Q: What surface of the target does this binder cover?

A: A largely hydrophobic patch on a Bacillaceae response regulator, spanning a helix and neighboring strands, with acidic residues at one edge.

Q: Here is the target sequence: MKRILIIDDEPSICASLEFALEDEYEVESTTDPDQGVQLIKESHYHLCLLDLKIGNRDGLDVLQEIKQEKPGMIVIMITPTARLNRQ

And here is the starting binder, a nanobody: QVKLEESGGGSVQAGGSLRLSCAASGHISSILAVGWFRQVPGKEREGVARIRPSDGKTWYADSVRDRFTISQDNAKNTVYLQMNSLKLEDTAIYYCTLITWDDDSGYISADVWGQGTQVTVSS

Folding the sequences together gives this model.
């Protein structure tokens, strides 16, 4: 079964994504981008889901670190959409 | 852009029922998951119920299992949370959130949260 790593500092988003994907993928998550990069370095993942904003870090900087470690890693970005107001 | 509207909150006596709605509108390619969360001021946000629209799989927190039911209306892009046998400890602000796959951008959209709807349970 393919392995996915989620890197997102919001645990509720990690839990929701795990719920969505857990029947087709072996899903792991971390709220710590440094741990995330280390996990990618030490283990094989088919796909990484990466939040664009992880605490004070820019997700694009984390993406660059991931690509330096594994240039062929497939990364799908998670966009932090602006909060919706009631309409 | 995706818009979320929560509704259905209010005040109710213990043992009563409420039905919350989470309506999504705008450009939505695929909904991967819809969740309800709740937050009591000063406490961490708690997951309540989740639904995966593709096959209808659900999840419930132990504290609400058998009392709350999450369901979907795919024709209206709306998810409901039926809350029965309400307890004082169910008092909170309830939020819905949406995880979508956007075919146009190739991104996952998360962190889509409404303004929340207050549920107050009294004795």
């Amino acid at each position: 079964m393919k392995r996915i790593l989620i890197i997102d500092d919001e645990p509720s988003i990690c839990a929701s994504l795990e719920f969505a994907l857990e029947d087709e993928y072996e899903v792991e998550s971390t709220t710590d981008p440094d741990q995330g990069v280390q996990l990618i370095k030490e283990s094989h993942y088919h796909l990484c889901l990466l939040d664009l904003k992880i605490g004070n870090r820019d997700g694009l900087d984390v993406l660059q670190e991931i690509k330096q470690e594994k240039p062929g890693m497939i990364v799908i970005m998670i966009t932090p959409t602006a909060r919706l107001n009631r309409q | 852009q995706v818009k979320l509207e929560e509704s259905g909150g209010g005040s109710v006596q213990a043992g009563g029922s409420l039905r919350l709605s989470c309506a999504a509108s705008g450009h939505i390619s695929s909904i991967l998951a819809v969740g309800w969360f709740r937050q009591v001021p000063g406490k961490e946000r708690e997951g309540v119920a989740r639904i995966r629209p593709s096959d209808g799989k659900t999840w419930y927190a132990d504290s609400v299992r058998d009392r709350f039911t999450i369901s979907q209306d795919n024709a209206k892009n709306t998810v409901y949370l039926q809350m029965n046998s309400l307890k004082l400890e169910d008092t909170a602000i309830y939020y819905c959130t949406l995880i979508t796959w956007d075919d146009d951008s190739g991104y996952i959209s998360a962190d889509v949260w409404g303004q929340g709807t207050q549920v107050t349970v009294s004795s």

How does it sit?

A: Its CDR2 loop meets the helix around target Phe19, while CDR3 runs along the target strand from Ile76 to Thr79. Numbering is sequential along each chain, not an antibody scheme. Both structures and binding effects are computed estimates, untested by experiment.

Q: Each candidate makes swaps in the best binder so far, the template. Should I expect R50K+S109G+D111Y to boost binding?

A: No, expect a decline. Binder Tyr111 adds contacts with target Ile78 and Pro80, but the pose shifts. Binder Lys50 misses target Ala15, and binder Tyr107 and Ile108 lose strand packing, which may outweigh the gain.

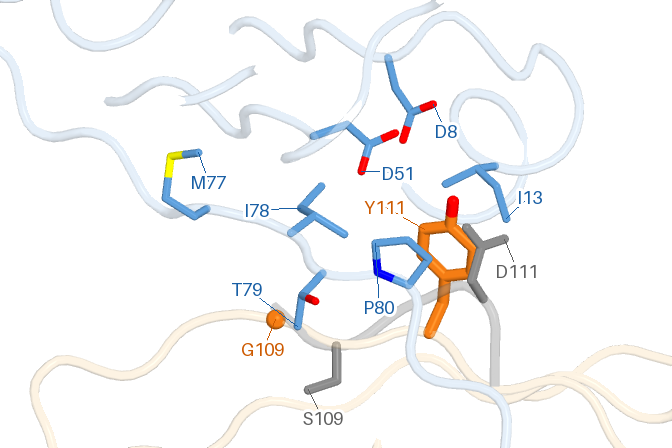
D111Y and S109G near target Ile13, Met77 and Pro80, with the old binder overlaid on the new pose, old side chains gray, new ones orange and target residues blue. Dashes in these pictures mark polar contacts in a single prediction; the text follows the consensus of the predictions, so the two can differ.

Q: Does R50Y+K57R make this a better binder?

A: No, a far worse one is predicted, with no reliable pose. In the template, binder Arg50 and Lys57 both touch target Phe19, and the lysine pairs with target Glu22 and Asp23. Either swap could be responsible.

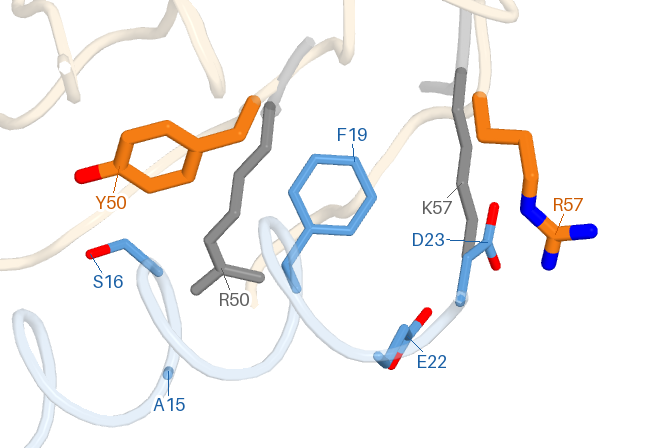
R50Y and K57R near target Phe19, Glu22 and Asp23.

Q: Is A33V+I108P+S109N an improvement or a regression?

A: A predicted regression. Binder Val33 gains helix contacts, but Pro108 keeps only target Leu49 from isoleucine's hydrophobic cluster and loses the backbone hydrogen bonds to target Met77 and Thr79. Proline lacks an amide hydrogen, so it plausibly disrupts strand pairing.

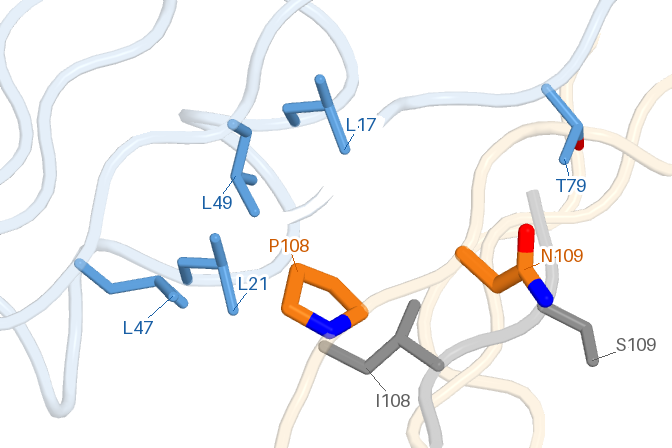
I108P and S109N near target Leu17, Leu49 and Thr79, with the old binder overlaid on the new pose.

Q: Does T58S+I99R represent an improvement?

A: No, a large modeled regression, without a dependable pose. Binder Thr58 only grazes the target, whereas Ile99 rests against target Ser16 and Leu17. Forcing a long, charged side chain in there seems the likelier problem.

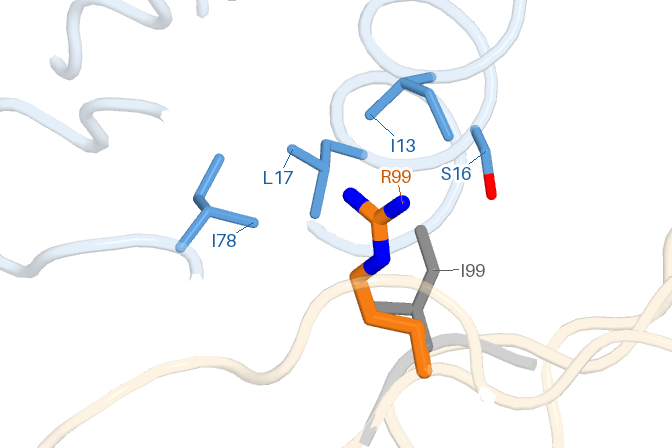
I99R near target Ile13, Ser16 and Leu17.

Q: Is binding gained or reduced with W101Y+G106L+D111Y?

A: Neither; it's predicted to be about unchanged, so the template stays. Binder position 101 loses target Ile76, Leu106 merely brushes the strand, and position 111 trades target Ile13 for Thr81.

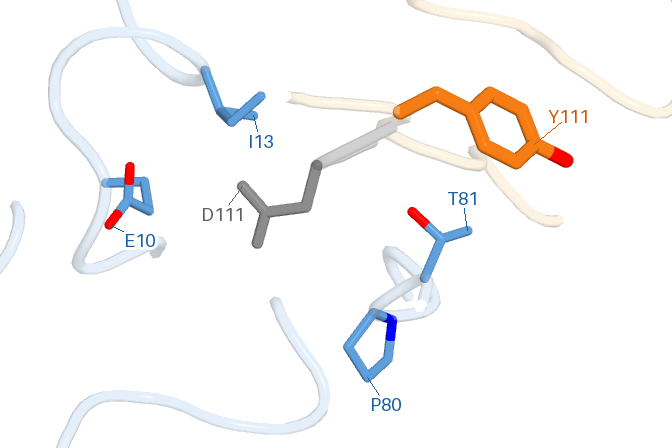
D111Y near target Ile13, Pro80 and Thr81.

Q: With R52N+S109I, does the binder hold on any differently?

A: Yes, it's expected to lose much of its hold, and its placement is uncertain. Binder Arg52 normally hydrogen-bonds to the backbone of target Phe19 and Ala20 and forms a salt bridge with target Asp23. Short, neutral asparagine probably cannot replace that, though S109I may contribute.

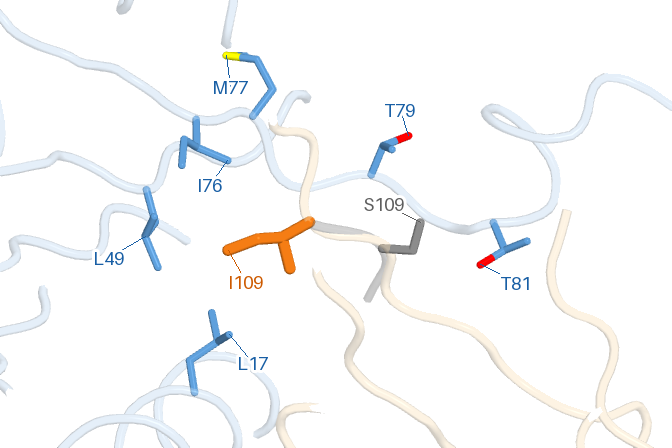
S109I near target Leu49, Ile76 and Thr79.

Q: Should I expect a boost from W59E+I99D?

A: No, expect a steep decline. No trustworthy pose emerges. Acids replace binder Trp59, against target Phe19, and binder Ile99, against target Leu17, presumably suiting those nonpolar partners poorly.

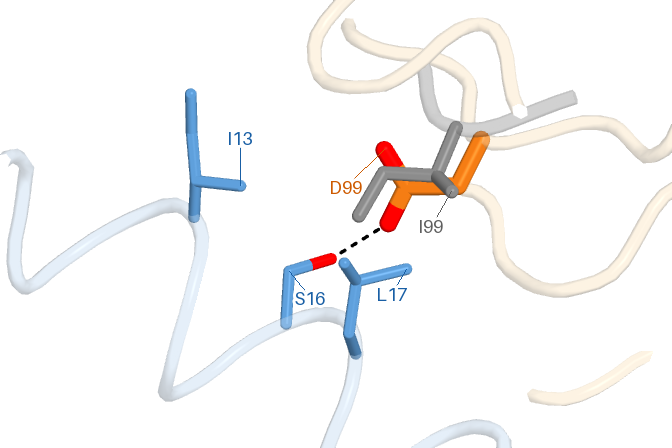
I99D near target Ile13, Ser16 and Leu17.

Q: Does K57I+T58V make a better binder?

A: No, a worse one, by prediction. Binder Ile57 loses lysine's salt bridges to target Glu22 and Asp23 and hardly reaches target Phe19. Binder position 58 stays peripheral, suggesting the lysine is the main loss.

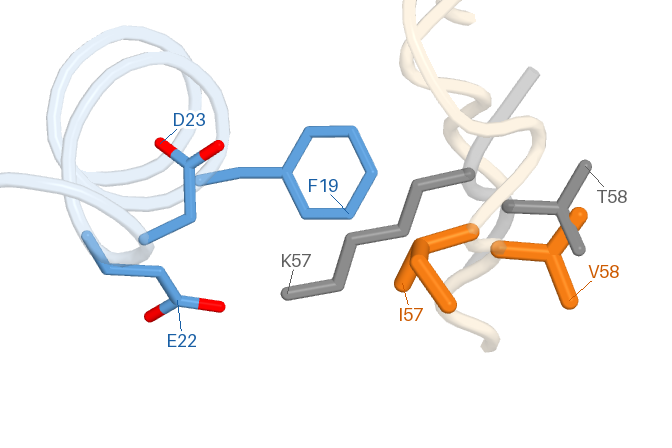
K57I and T58V near target Phe19, Glu22 and Asp23.

Q: Is R50E+I99L+I108T an improvement or a regression?

A: A large predicted regression, with no clear pose to interpret. The swaps reverse a charge beside target Phe19, reshape a contact with target Leu17, and introduce polarity by target Leu49 and Ile76. Their effects cannot be separated.

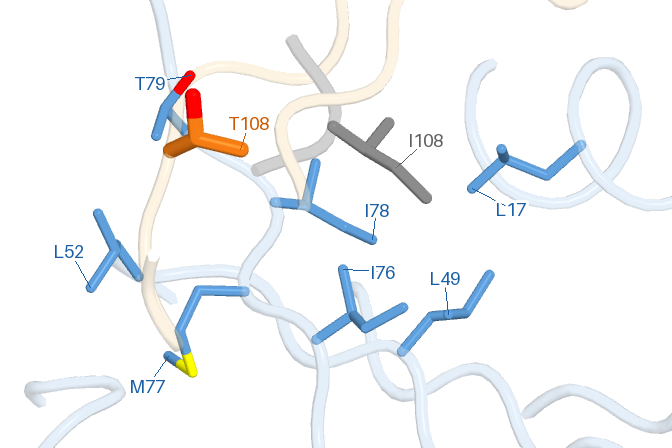
I108T near target Leu17, Leu49 and Ile76, with the candidate overlaid on the template's pose.

Q: Does R50G+I108F+V112I improve binding?

A: No, computed binding is far worse, and the arrangement is unresolved. Glycine removes the binder side chain that meets target Ala15 and Phe19, while phenylalanine might crowd the hydrophobic cluster. V112I also alters the contact with target Leu84.

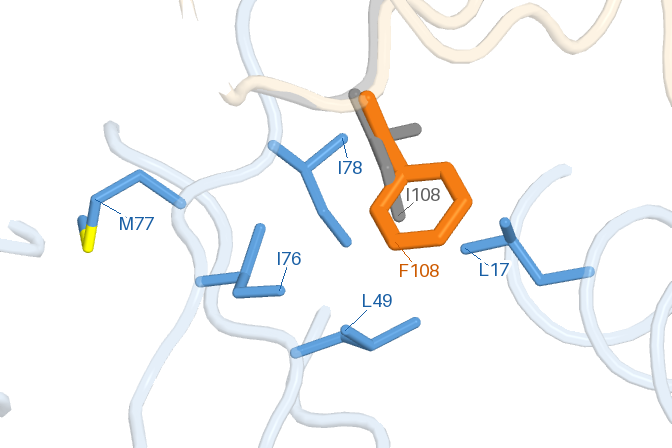
I108F near target Leu17, Leu49 and Ile78.

Q: Is binding gained or reduced with D55S+D103P?

A: Reduced, in the model. Removing binder Asp55 should ease repulsion from target Asp23, yet the pose shifts and some packing on target Phe19, Ala20 and Ile76 disappears. Neither new residue makes a stable contact, so the cause is unclear.

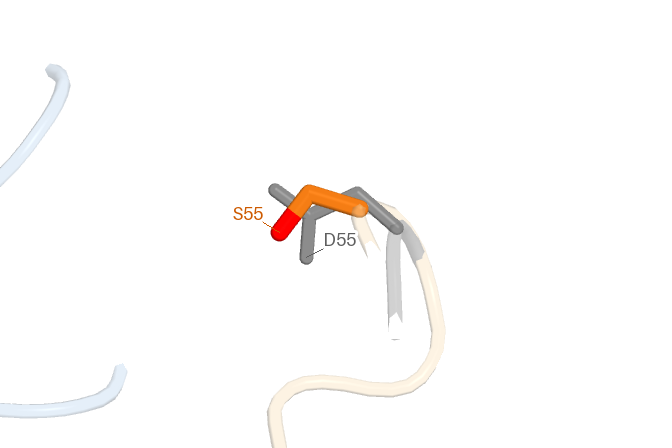
D55S, with no target residue close enough to draw.

Q: Does G106L+I108F+A110T change the binder's hold?

A: Yes, it's predicted to loosen. Binder Phe108 keeps the backbone bonds but loses target Ile78, while binder Thr110 picks up target Leu17 and Ile78. Binder Leu106 stays marginal. These contacts don't readily explain the decline.

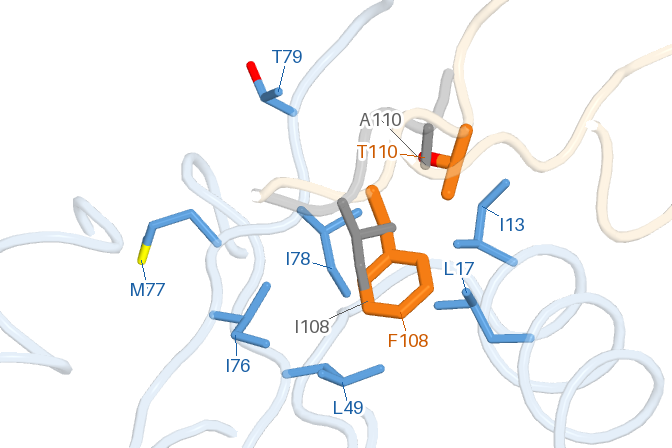
I108F and A110T near target Ile13, Leu17 and Ile78.

Q: Should I expect K57L+D111Q to boost binding?

A: No, expect a decline. Binder Gln111 gains hydrogen bonds to target Thr81 and Ala82. Binder Leu57 still touches target Phe19 but forms no salt bridges, suggesting that packing alone is insufficient there.

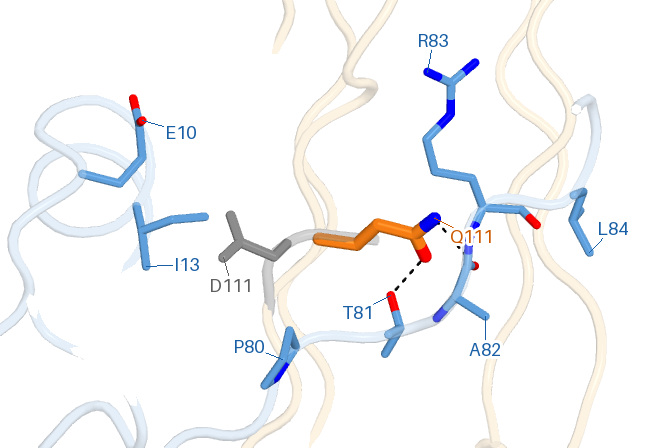
D111Q near target Ile13, Thr81 and Ala82.

Q: Does R50Y+D111N make a better binder?

A: No, the model gives a worse one. Binder Tyr50 trades target Ala15 for Ser16, and binder Asn111 adds target Pro80 and Ala82. However, the shifted pose separates binder Lys57 from target Asp23 and binder Ile108 from target Ile78, possibly costing more.

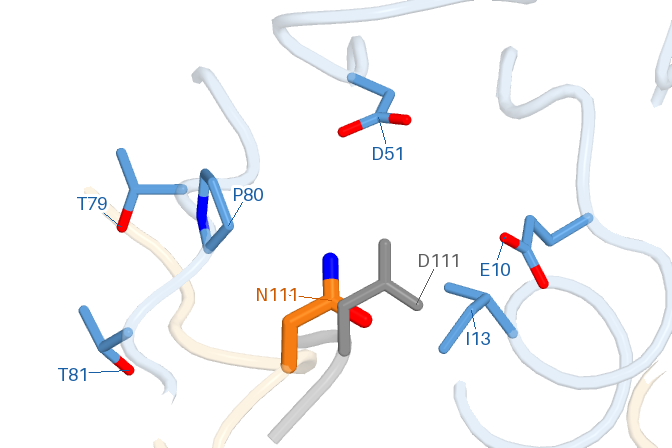
D111N near target Ile13, Pro80 and Thr81.

Q: Is S109L+D111Y an improvement or a regression?

A: A predicted improvement, and it becomes the template. The pose shifts, and where serine only skimmed the surface, binder Leu109 nestles against target Leu49 and Ile76, with backbone bonds to target Met77 and Thr79. Binder Tyr111 covers target Ile13 and Ile78 through Pro80, with backbone bonds to target Thr79 and Thr81.

Binder Tyr107 and Ile108 surrender some packing, but the longer strand pairing apparently compensates. Earlier candidates containing D111Y bring no gain, so the combination may matter.

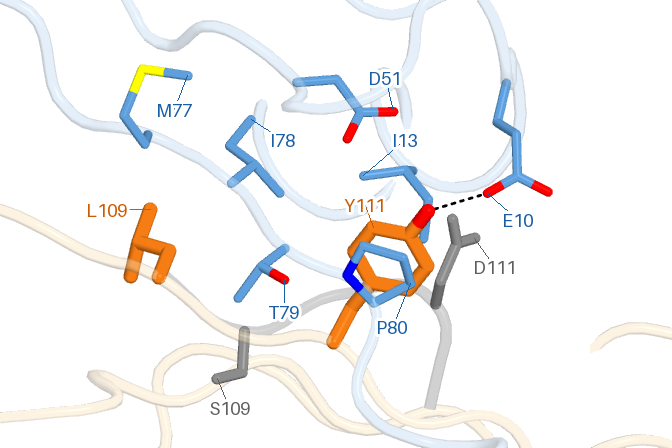
D111Y and S109L near target Ile13, Met77, Ile78 and Pro80.

Q: Does G106F+Y111L+V112W improve on that template?

A: No, a large regression is predicted. Binder Leu111 keeps target Ile13 but loses tyrosine's strand packing and the backbone bond to target Thr81. Binder Phe106 finds no lasting partner, and Trp112 no new one. The pose shifts and CDR2 loses hydrogen bonds. Removing tyrosine is a plausible cause, though not isolated.

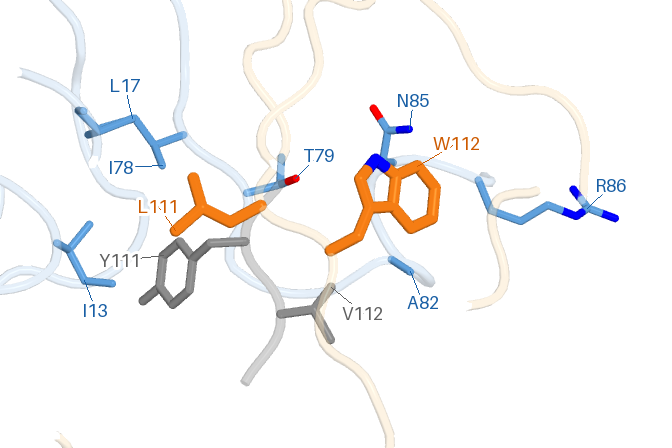
Y111L and V112W near target Ile13, Ile78 and Ala82.

Q: Is binding gained or reduced with A33V+D104E+Y107E?

A: Gained, by prediction, and these swaps carry forward. Binder Val33 presses against target Ser16, Phe19 and Ala20, which alanine scarcely reaches. Binder Glu104 forms a new salt bridge with target Arg86, probably helped by its extra length. Binder Glu107 keeps the backbone bond to target Met77. No single swap can take the credit.

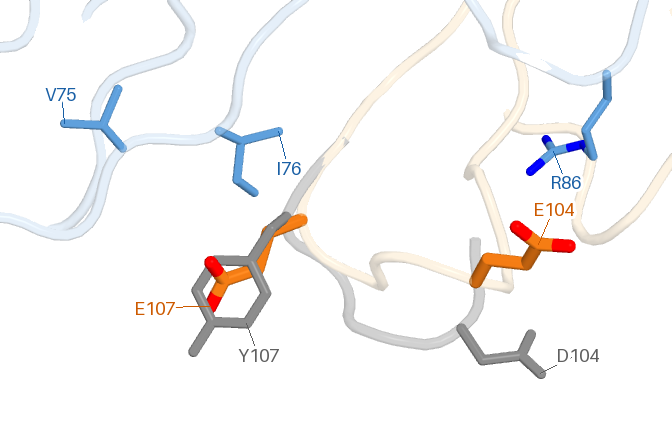
Y107E and D104E near target Val75, Ile76 and Arg86.

Q: Which design is best overall?

A: The one carrying A33V+D104E+Y107E+S109L+D111Y, predicted to bind far better than the start, with a confidently modeled interface.

Its sequence is: QVKLEESGGGSVQAGGSLRLSCAASGHISSILVVGWFRQVPGKEREGVARIRPSDGKTWYADSVRDRFTISQDNAKNTVYLQMNSLKLEDTAIYYCTLITWDDESGEILAYVWGQGTQVTVSS

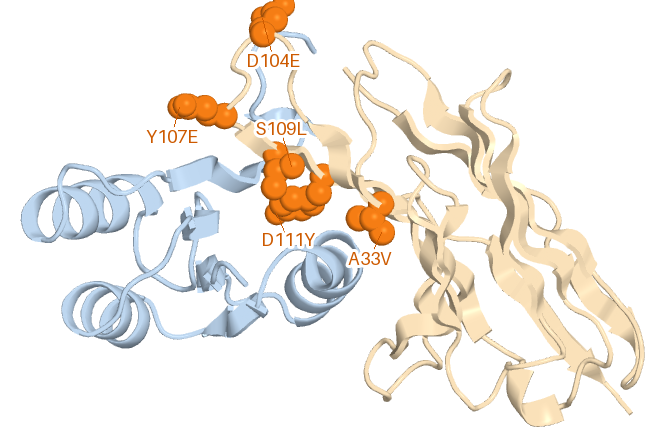
The final complex, with the target pale blue, the binder pale orange and side chains differing from the start as orange spheres.

Q: What does this target want from a binder?

A: The predictions favor a CDR3 that pairs its backbone with target Met77, Thr79 and Thr81, presenting aliphatic binder Leu109 and aromatic Tyr111 to the adjacent hydrophobic surface. Against the helix, they favor nonpolar binder Val33, Trp59 and Ile99, alongside Arg50. Charges complement the edges: binder Arg52 and Lys57 face target Glu22 and Asp23, while binder Asp102 and Glu104 face target Arg86.

They argue against charge at binder position 99, proline in the pairing strand, and replacing the basic CDR2 residues or Tyr111. Because the swaps come in groups, these preferences remain inferences.